# Reading a nanobody interface on a DUF4258 domain

The binder is a nanobody, numbered here sequentially along its chain. Its starting sequence was: EVQLVESGGGLVQTGDSLRLSCAASGSISDDDVMAWFRQAPGKQRELVARVLGEDDAAYADFAKVRFTISRDTAKQTVYLQMSSLRPEDTAVYYCAVLKNNVFYWGQGTQVTVSS

The target is a DUF4258 domain-containing protein, with this sequence: MQIDRRQKRQFAVDFTKEIKPSKHFRNTWLRKWDWDINQLRSALMKAKIEPVGKNKYEAYVKDKRGSRKIIFVYTGDEIFIITGAEGK

Co-folded model of the target and the binder:
Amino acid sequence: MQIDRRQKRQFAVDFTKEIKPSKHFRNTWLRKWDWDINQLRSALMKAKIEPVGKNKYEAYVKDKRGSRKIIFVYTGDEIFIITGAEGK
Amino acid sequence: EVQLVESGGGLVQTGDSLRLSCAASGSISDDDVMAWFRQAPGKQRELVARVLGEDDAAYADFAKVRFTISRDTAKQTVYLQMSSLRPEDTAVYYCAVLKNNVFYWGQGTQVTVSS
Repeated sequence: MQIDRRQKRQFAVDFTKEIKPSKHFRNTWLRKWDWDINQLRSALMKAKIEPVGKNKYEAYVKDKRGSRKIIFVYTGDEIFIITGAEGK
Repeated sequence: EVQLVESGGGLVQTGDSLRLSCAASGSISDDDVMAWFRQAPGKQRELVARVLGEDDAAYADFAKVRFTISRDTAKQTVYLQMSSLRPEDTAVYYCAVLKNNVFYWGQGTQVTVSS
């Protein structure tokens, strides 16, 4: 069956769930980006989300200064942030 | 500092269409996300669809075929066009705005779909 999916993008993750950043992500990426948890949630809500494994996802966040990547796990109850990255 | 008022809910039959509206007071910019959530009895609130700017929309899997979110920037209003409604769509539908990293919520509008 072919579904007409013109212009309709799906999100796979409910970003209103509790977000738990790893110690590494907090100390490295949140600090570098100067983000609190609300800014992290806002970025995830705006991001393009790609599944990359079972319950594992990559969020791609673009802004005026470039691109950022956030790698996280979501099993339905909470969002655990593993790490981040930046594009060139 | 943002107040939201939903309208357009009601009792409809399976297969019907319904358009929800949400008017925002206060200042809303293109960087602010407008969204629709729903909460059925005994269930957690879930994101239905959200829009950033004029046309950057994303949907839950259950919504992407049957529902369309749109935004009228001049009226500071977000819409949810729902078609082919089913009993499982019965819920209170909430408008939300994400502004300055804070969610603002409306009081909700009830949608009831009878079989």

No binding was measured for anything described here: structures and outcomes alike are computed predictions.

The site on the target has two main parts. One is a loop running roughly from Lys8 to Lys17, rich in basic residues but with Phe11, Ala12 and Val13 among them. The other is a helical face carrying Asn38, Gln39, Arg41, Ser42, Met45 and Lys46. In the starting model, the binder's CDR2 and the framework after it lay along the loop, CDR3 covered the helix, and CDR1 touched Lys46.

Each design below was compared with the reference, the best design so far. Changes predicted to help were carried forward into the reference; all others were dropped.

## The CDR2 edge and the end of CDR3

The first design paired Y59H in CDR2 with F103D in CDR3. Tyr59 lay against the target's Lys8 and shared backbone hydrogen bonds with Arg9 and Phe11, while Phe103 covered Met45. Upon Y59H and F103D, the complex with the target was predicted to form less readily. Neither new side chain could be placed with confidence, so their contacts cannot be compared. A charged Asp103 would probably have suited the greasy Met45 poorly, but the two changes cannot be separated.

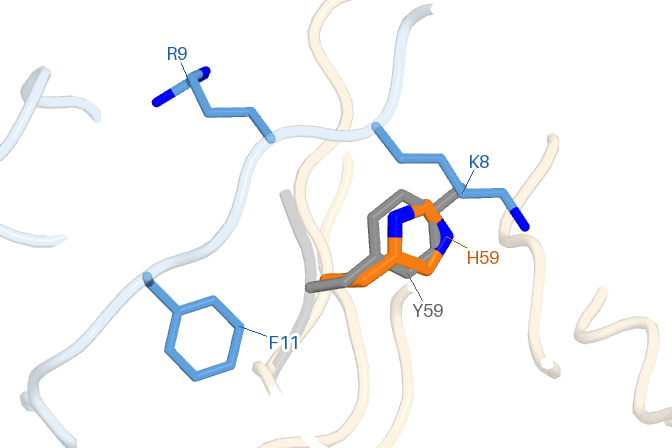
Y59H laid onto the earlier design's pose, with the old side chain in gray, the new one in orange and the target's Lys8, Arg9 and Phe11 in blue. These views use one predicted model apiece and draw its polar contacts as dashes; the description keeps to bonds found in a majority of the models.

The next design joined L52Q in CDR2 to F103W in CDR3. Leu52 rested on the target's Lys46, and Phe103 again covered Met45. With L52Q and F103W made, recognition of the target was predicted to deteriorate. The model gave no reliable position for either new residue. Perhaps the polar Gln52 gave up greasy contact with the carbon chain of Lys46, though the bulkier Trp103 may have mattered as much.

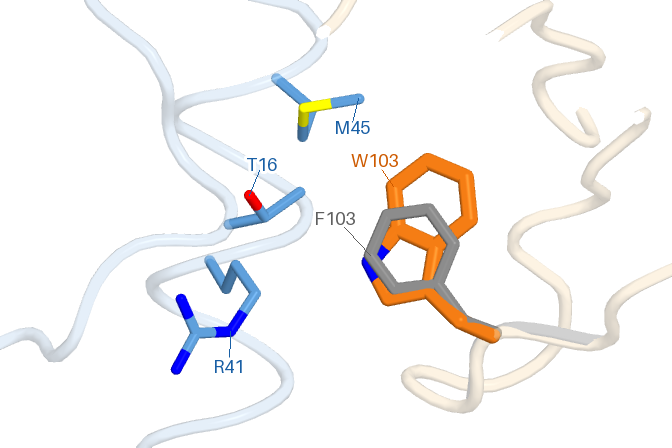
F103W laid onto the earlier design's pose, near the target's Thr16, Arg41 and Met45.

Y59L then came together with F103Y. The residues replaced were the same Tyr59, beside Lys8 and paired through its backbone with Arg9 and Phe11, and the same Phe103 on Met45. Taken together, Y59L and F103Y appeared to disfavor binding, by prediction. The new contacts were again too uncertain to read. Leu59 stayed greasy but lacked an aromatic ring, which may be useful beside basic side chains.

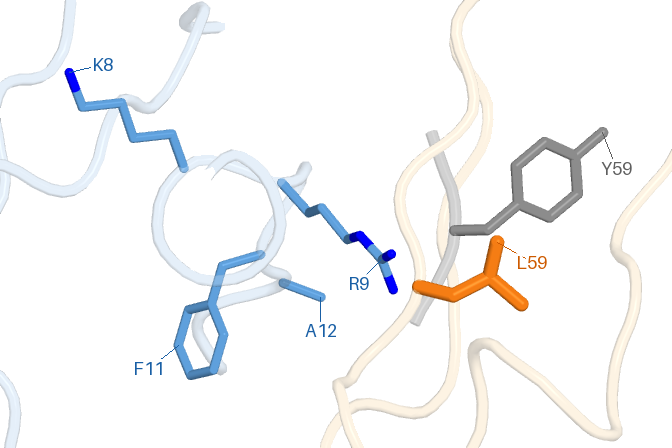
Y59L, with the target's Lys8, Arg9, Phe11 and Ala12.

## The Lys46 contact and the helical face

Another design combined L52M with N101H. Leu52 sat on Lys46; Asn101, in CDR3, touched the target's Asn38 and Gln39 and formed a hydrogen bond with Ser42. With L52M and N101H, the binder was predicted to bind the target more avidly, and both changes entered the reference. Met52 still covered Lys46, while His101 kept the hydrogen bond and also rested against Ser42. The larger His side chain may have filled more of the space over the helix, though the share owed to Met52 is unknown.

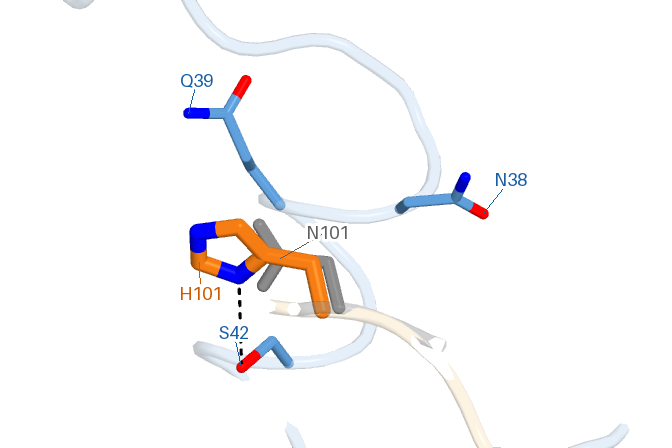
N101H, with the target's Asn38, Gln39 and Ser42.

From that reference, M52E and D56Q were made together in CDR2. Met52 rested on Lys46, and Asp56 formed a salt bridge with the target's Arg9. The M52E, D56Q variant was predicted to bind the target far less avidly than the reference. No dependable contacts emerged for either residue. Gln56 carries no charge with which to answer Arg9, a plausible part of the loss; Glu52, though opposite in charge to Lys46, evidently did not make up for it.

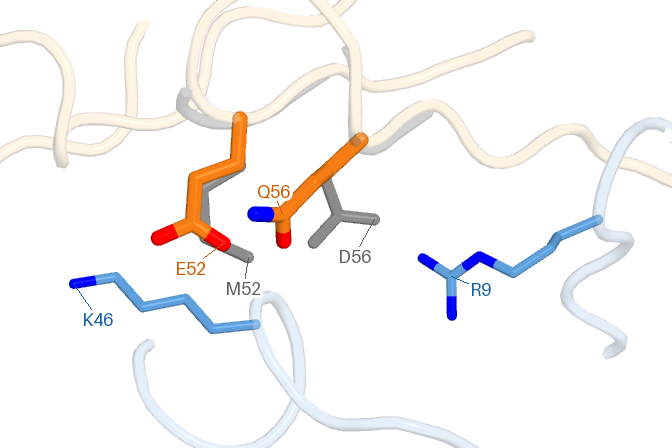
M52E and D56Q laid onto the earlier design's pose, with the target's Arg9 and Lys46.

A58K and Y59R put two basic residues side by side in CDR2. Ala58 had touched Arg9 and Phe11, and Tyr59 had lain on Lys8 with backbone hydrogen bonds to Arg9 and Phe11. With A58K and Y59R in place, the reference was predicted to remain the better binder of the target. The new side chains had no trustworthy placement. Repulsion is the likely trouble, since this stretch of the target is already strongly positive.

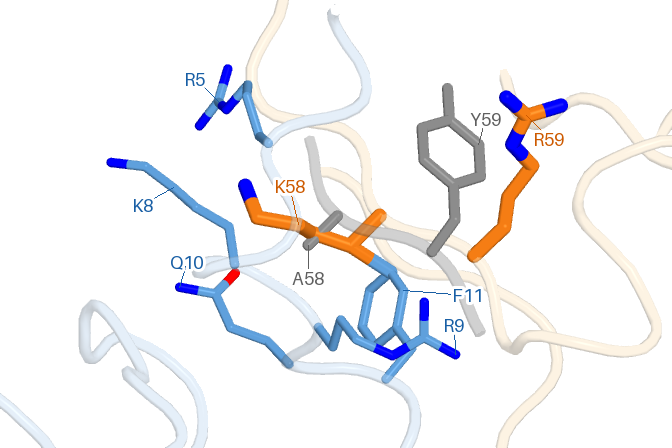
A58K and Y59R, with the target's Arg5, Lys8, Arg9, Gln10 and Phe11.

M52L restored the starting residue at position 52 and was accompanied by V102Q in CDR3. Met52 rested on Lys46; Val102 had no steady contact with the target. Upon M52L and V102Q, the complex was predicted to form far more readily, and this design became the reference. Leu52 still covered Lys46, and Gln102 still touched nothing steadily, but the whole binder shifted. Leu47 moved from Phe11 and Met45 to Ala12. Arg50 left the neighborhood of Arg9, rested on Met45 and gained a hydrogen bond to the backbone of Ala47. Relief from the like charge of Arg9 may have helped; the direct contacts of the two changed residues do not explain the gain.

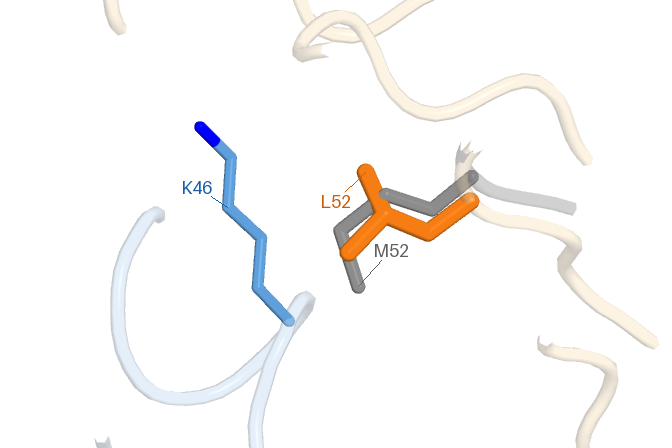
M52L, with the target's Lys46.

## The backbone pairing and the Met45 contact

In the shifted pose, Tyr59 rested on Arg9 and shared backbone hydrogen bonds with Gln10 and Ala12, while the backbone of neighboring Ala57 bonded to Gln10. The next design changed both residues, through A57N and Y59D. With these changes, recognition of the target was predicted to deteriorate sharply. Both residues lost their steady contacts, the pose moved, Ala58 came away from Gln10 and Ala12, and Lys64 lost its backbone hydrogen bond to Arg9. Asp59 offered a charge opposite to that of Arg9, but this apparently could not offset the lost pairing.

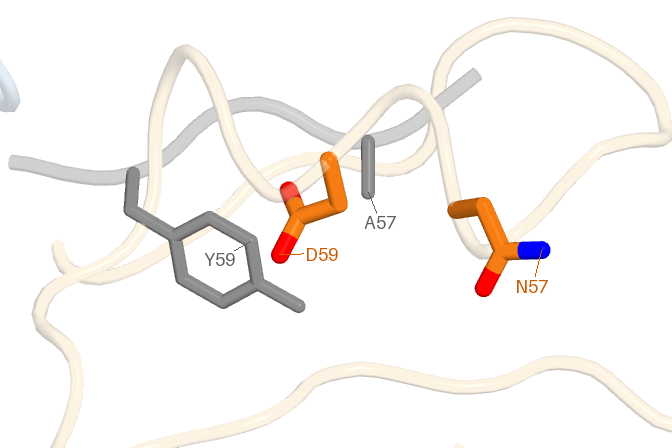
Y59D and A57N, with the old binder laid onto the new pose and no target residue close enough to be drawn.

Y59F, which removes only a hydroxyl group, was joined to L98T in CDR3. Tyr59 had the contacts just described, and Leu98 lay against Ser42 and Met45. Taken together, Y59F and L98T appeared to disfavor binding strongly, by prediction. Phe59 kept every listed contact of Tyr59. Thr98 kept Met45 but lost Ser42; elsewhere, Arg50 left Met45, His101 left Gln39, and Val65 lost its backbone hydrogen bond to Arg6. The smaller, more polar Thr98 probably covered the helix less well, though Y59F cannot be cleared of blame.

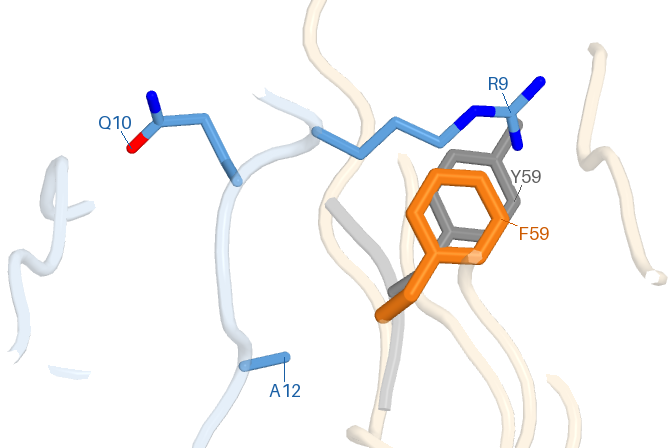
Y59F, with the target's Arg9, Gln10 and Ala12.

L52A shortened the residue over Lys46, while L98F enlarged the one over Ser42 and Met45. With L52A and L98F, the binder was predicted to bind the target far less avidly. Ala52 made no steady contact, whereas Phe98 kept both neighbors and added Arg41. Leu47 and Arg50 gained contact with Phe15, and Val33 with Met45, but Arg50 lost Met45, Leu47 its backbone hydrogen bond to Asp14, and His101 its packing against Ser42. Ala52 was probably too short to cover Lys46, and the extra bulk of Phe98 did not compensate.

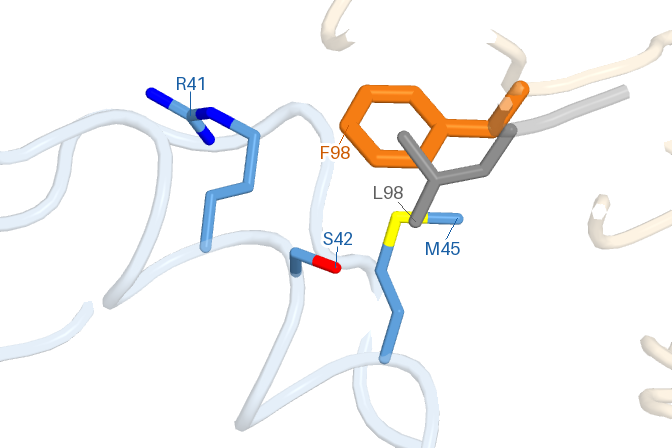
L98F, with the target's Arg41, Ser42 and Met45.

## The Arg9 loop and CDR1

L52F and Y59R were made together next. Leu52 covered Lys46; Tyr59 rested on Arg9 and paired with Gln10 and Ala12. The L52F, Y59R variant was predicted to bind the target far less avidly than the reference. Phe52 stayed on Lys46. Arg59 formed a hydrogen bond to the backbone of Gln7 but kept only the backbone pairing with Ala12. Lys64 and Phe67 lost backbone hydrogen bonds to Arg9, and Val65 lost one to Arg6, while Arg45 gained one to Lys17. Placing Arg59 near Arg9 probably brought repulsion.

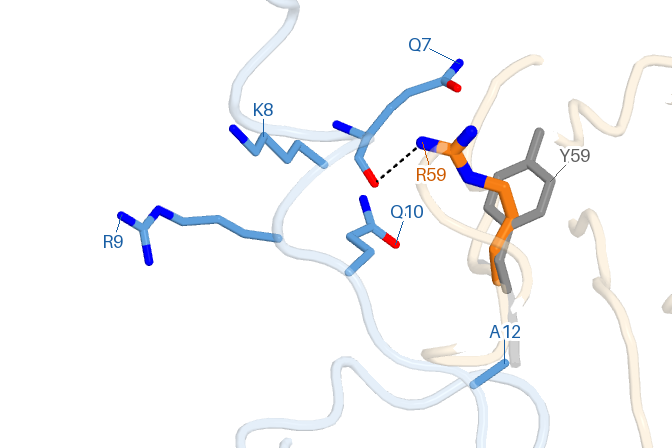
Y59R, with the target's Gln7, Lys8, Arg9, Gln10 and Ala12.

A58E came with Y59H. Ala58 touched Gln10 and Ala12, and Tyr59 had its usual place on Arg9 and its backbone pairing. With A58E and Y59H made, the reference was predicted to remain by far the better binder of the target. The pose shifted: Glu58 lay against Phe11, and His59 kept only a marginal contact with that same residue. Lys64 lost its contacts with Arg9, and Val65 its backbone hydrogen bond to Arg6. A charged Glu58 was probably a poor partner for the greasy Phe11.

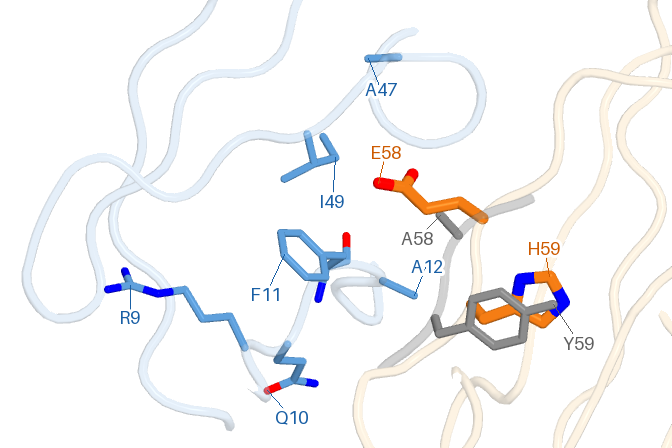
Y59H and A58E, with the target's Arg9, Gln10, Phe11, Ala12, Ala47 and Ile49.

D31H in CDR1 was paired with A58D. The backbone of Asp31 formed a hydrogen bond to Lys46, and Ala58 sat against Gln10 and Ala12. Upon D31H and A58D, the complex was predicted to form far less readily. His31 kept the backbone bond. Asp58 gained a salt bridge with Arg9 and touched Phe11, and Asp56 also bridged to Arg9. Tyr59 and the backbone of Lys64 now reached Lys8, but Leu47 lost both Ala12 and Asp14. The added charge pairing may not have repaid those losses.

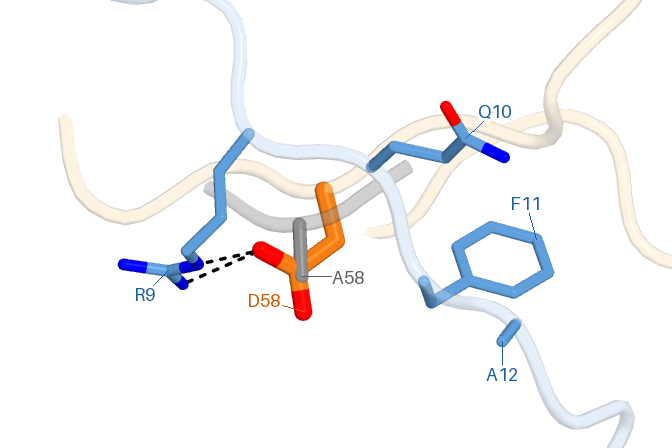
A58D, with the target's Arg9, Gln10, Phe11 and Ala12.

A58L enlarged Ala58, on Gln10 and Ala12, while Y59S cut back Tyr59, on Arg9. With both made, recognition of the target was predicted to deteriorate markedly. Leu58 gained Phe11, but Ser59 lost Arg9 and kept only the backbone pairing with Ala12. Lys64 again lost Arg9, and Val65 lost Arg6. Ser59 was probably too small to replace the broad tyrosine ring.

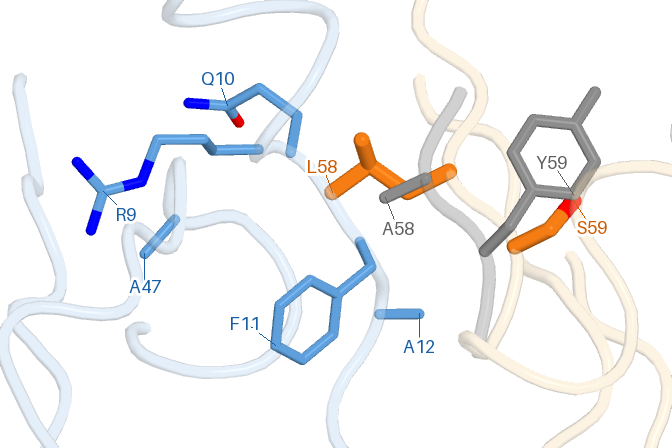
A58L and Y59S, with the target's Arg9, Gln10, Phe11, Ala12 and Ala47.

D31N was combined with L52M, two modest changes beside Lys46: the backbone of Asp31 bonded to it and Leu52 covered it. Taken together, D31N and L52M appeared to disfavor binding strongly, by prediction. Yet both residues kept their contacts, and the only listed loss was that of Lys64 against Arg9. The contacts therefore explain little; removing a negative charge near Lys46 may have contributed.

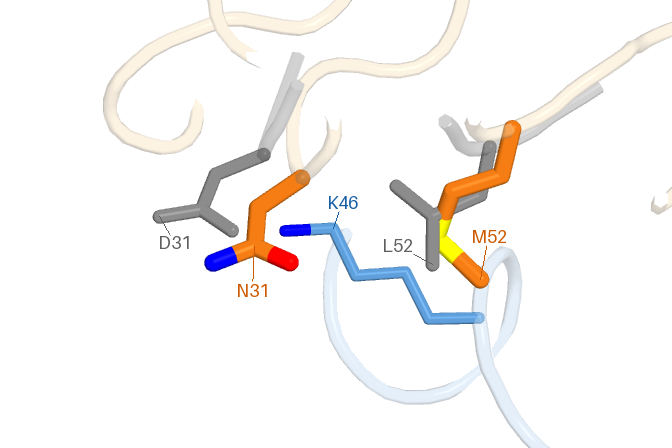
D31N and L52M, with the target's Lys46.

## Tyr59 and the CDR3 contacts

Y59F returned, this time with F103S. Tyr59 still lay on Arg9 and paired with Gln10 and Ala12; in this pose Phe103 touched Thr16, Arg41 and Met45. With Y59F and F103S, the binder was predicted to bind the target far less avidly. Neither replacement settled into a reliable position. Ser103 was probably too small and polar to replace the phenylalanine ring.

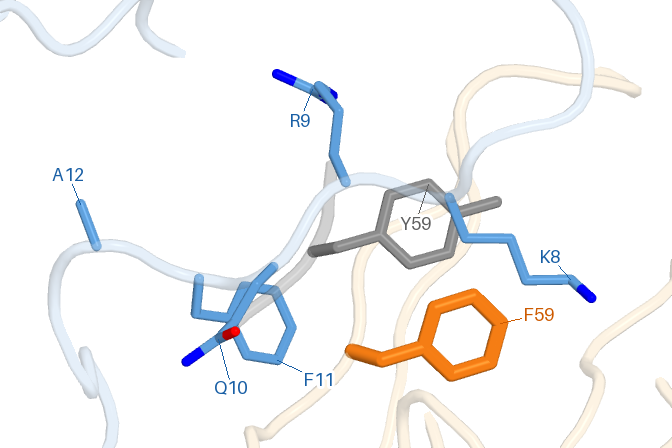
Y59F, with the target's Lys8, Arg9, Gln10, Phe11 and Ala12.

Y59M and F103K altered the same two residues, with the same contacts at stake. The Y59M, F103K variant was predicted to bind the target far less avidly than the reference. Once more, the new contacts could not be read. A positive Lys103 near Arg41 probably invited repulsion.

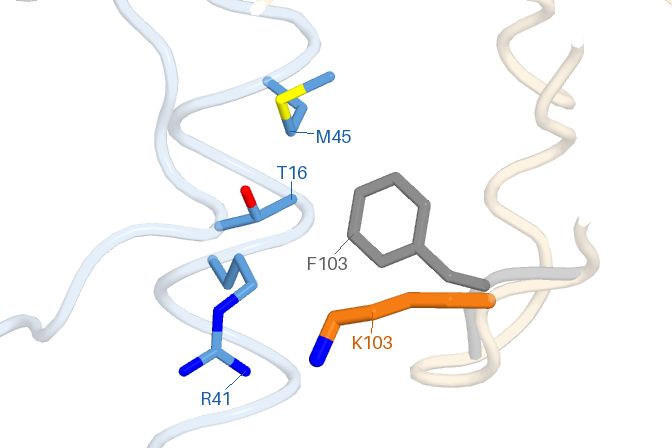
F103K laid onto the earlier design's pose, with the target's Thr16, Arg41 and Met45.

Y59V was made alongside H101T. Tyr59 had its contacts with Arg9, Gln10 and Ala12; His101 touched Asn38, Gln39 and Ser42 and formed a hydrogen bond with Ser42. With Y59V and H101T, the reference was predicted to remain the better binder of the target. Val59 kept the backbone pairing but not Arg9, and Thr101 kept its three neighbors but not the hydrogen bond. Leu47 also lost Ala12, Arg50 lost Met45, and Lys64 came off Arg9. Two smaller side chains probably covered less of the target.

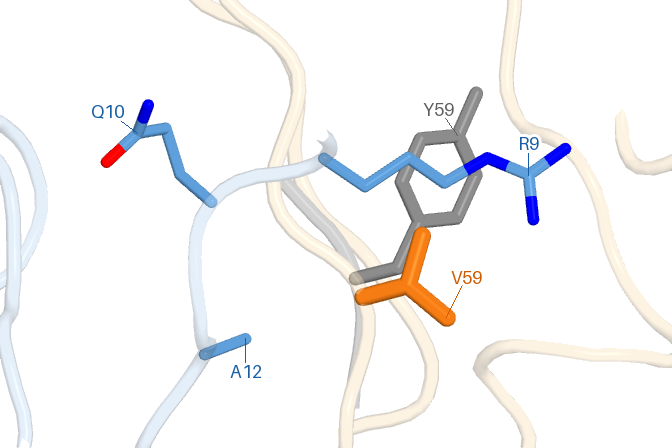
Y59V, with the target's Arg9, Gln10 and Ala12.

Y59E was likewise joined to H101T, replacing the same two residues. Upon Y59E and H101T, the complex was predicted to form less readily. Glu59 kept the backbone pairing and its place on Arg9, and added a salt bridge there. Thr101 again lacked the hydrogen bond to Ser42, Arg50 lost Met45, and Lys64 and Val65 lost their backbone bonds to Arg9 and Arg6. The new charge pair probably did not repay these losses.

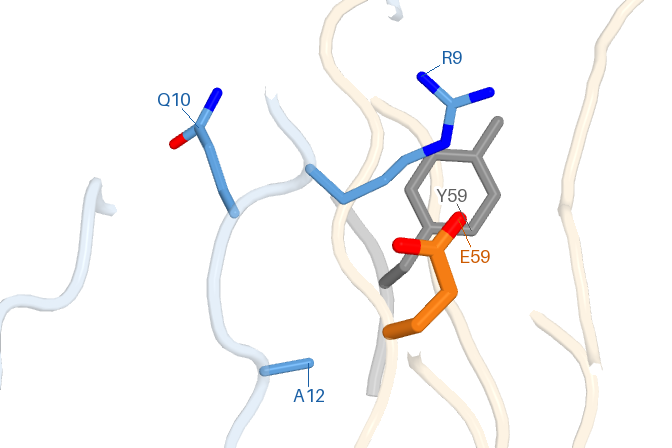
Y59E, with the target's Arg9, Gln10 and Ala12.

## The whole complex

The best design overall was the one reached with M52L and V102Q. It differs from the start only by N101H and V102Q, and was predicted to bind far better. Its sequence is: EVQLVESGGGLVQTGDSLRLSCAASGSISDDDVMAWFRQAPGKQRELVARVLGEDDAAYADFAKVRFTISRDTAKQTVYLQMSSLRPEDTAVYYCAVLKNHQFYWGQGTQVTVSS

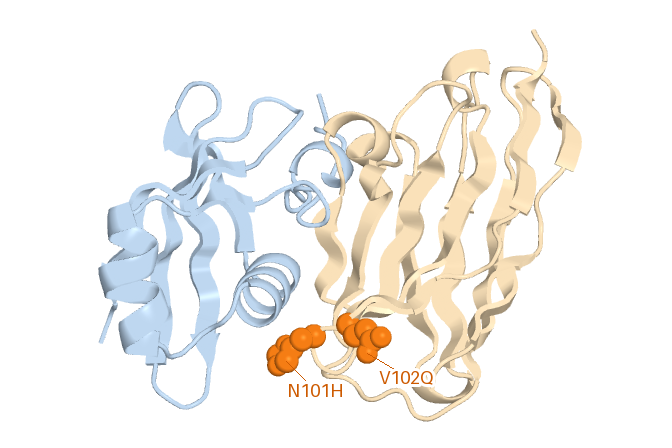
The whole final complex, with the target in pale blue, the binder in pale orange and the side chains that differ from the start as orange spheres.

## What this target wants from a binder

Along the Arg9 loop, the predictions favor Tyr59, with its ring on Arg9 and its backbone paired to Gln10 and Ala12, next to a small Ala58. No replacement at either position appeared in an improved design, but each came with a second change, so their separate costs remain unknown. Added positive charge is best avoided here. New negative charge did not rescue a design either, even when it formed a salt bridge. Asp56 is worth keeping, since it pairs with basic residues of the target.

Over Lys46, the predictions favor a greasy side chain long enough to cover it. Leu52 served in the best design and Met52 in an earlier improvement, while designs with Ala, Gln, Glu or Phe there fared worse. Asp31 also seems worth keeping, though the evidence is indirect.

On the helix, the predictions favor Leu98 against Ser42 and Met45, His101 with its hydrogen bond to Ser42, and Phe103 near Met45 and Arg41. Small, polar or charged replacements at 103 are poor prospects, and even Tyr and Trp came only in weaker designs. Gln102 belongs to the best design without a steady contact of its own, a reminder that a shift in the whole pose can matter as much as any single new touch.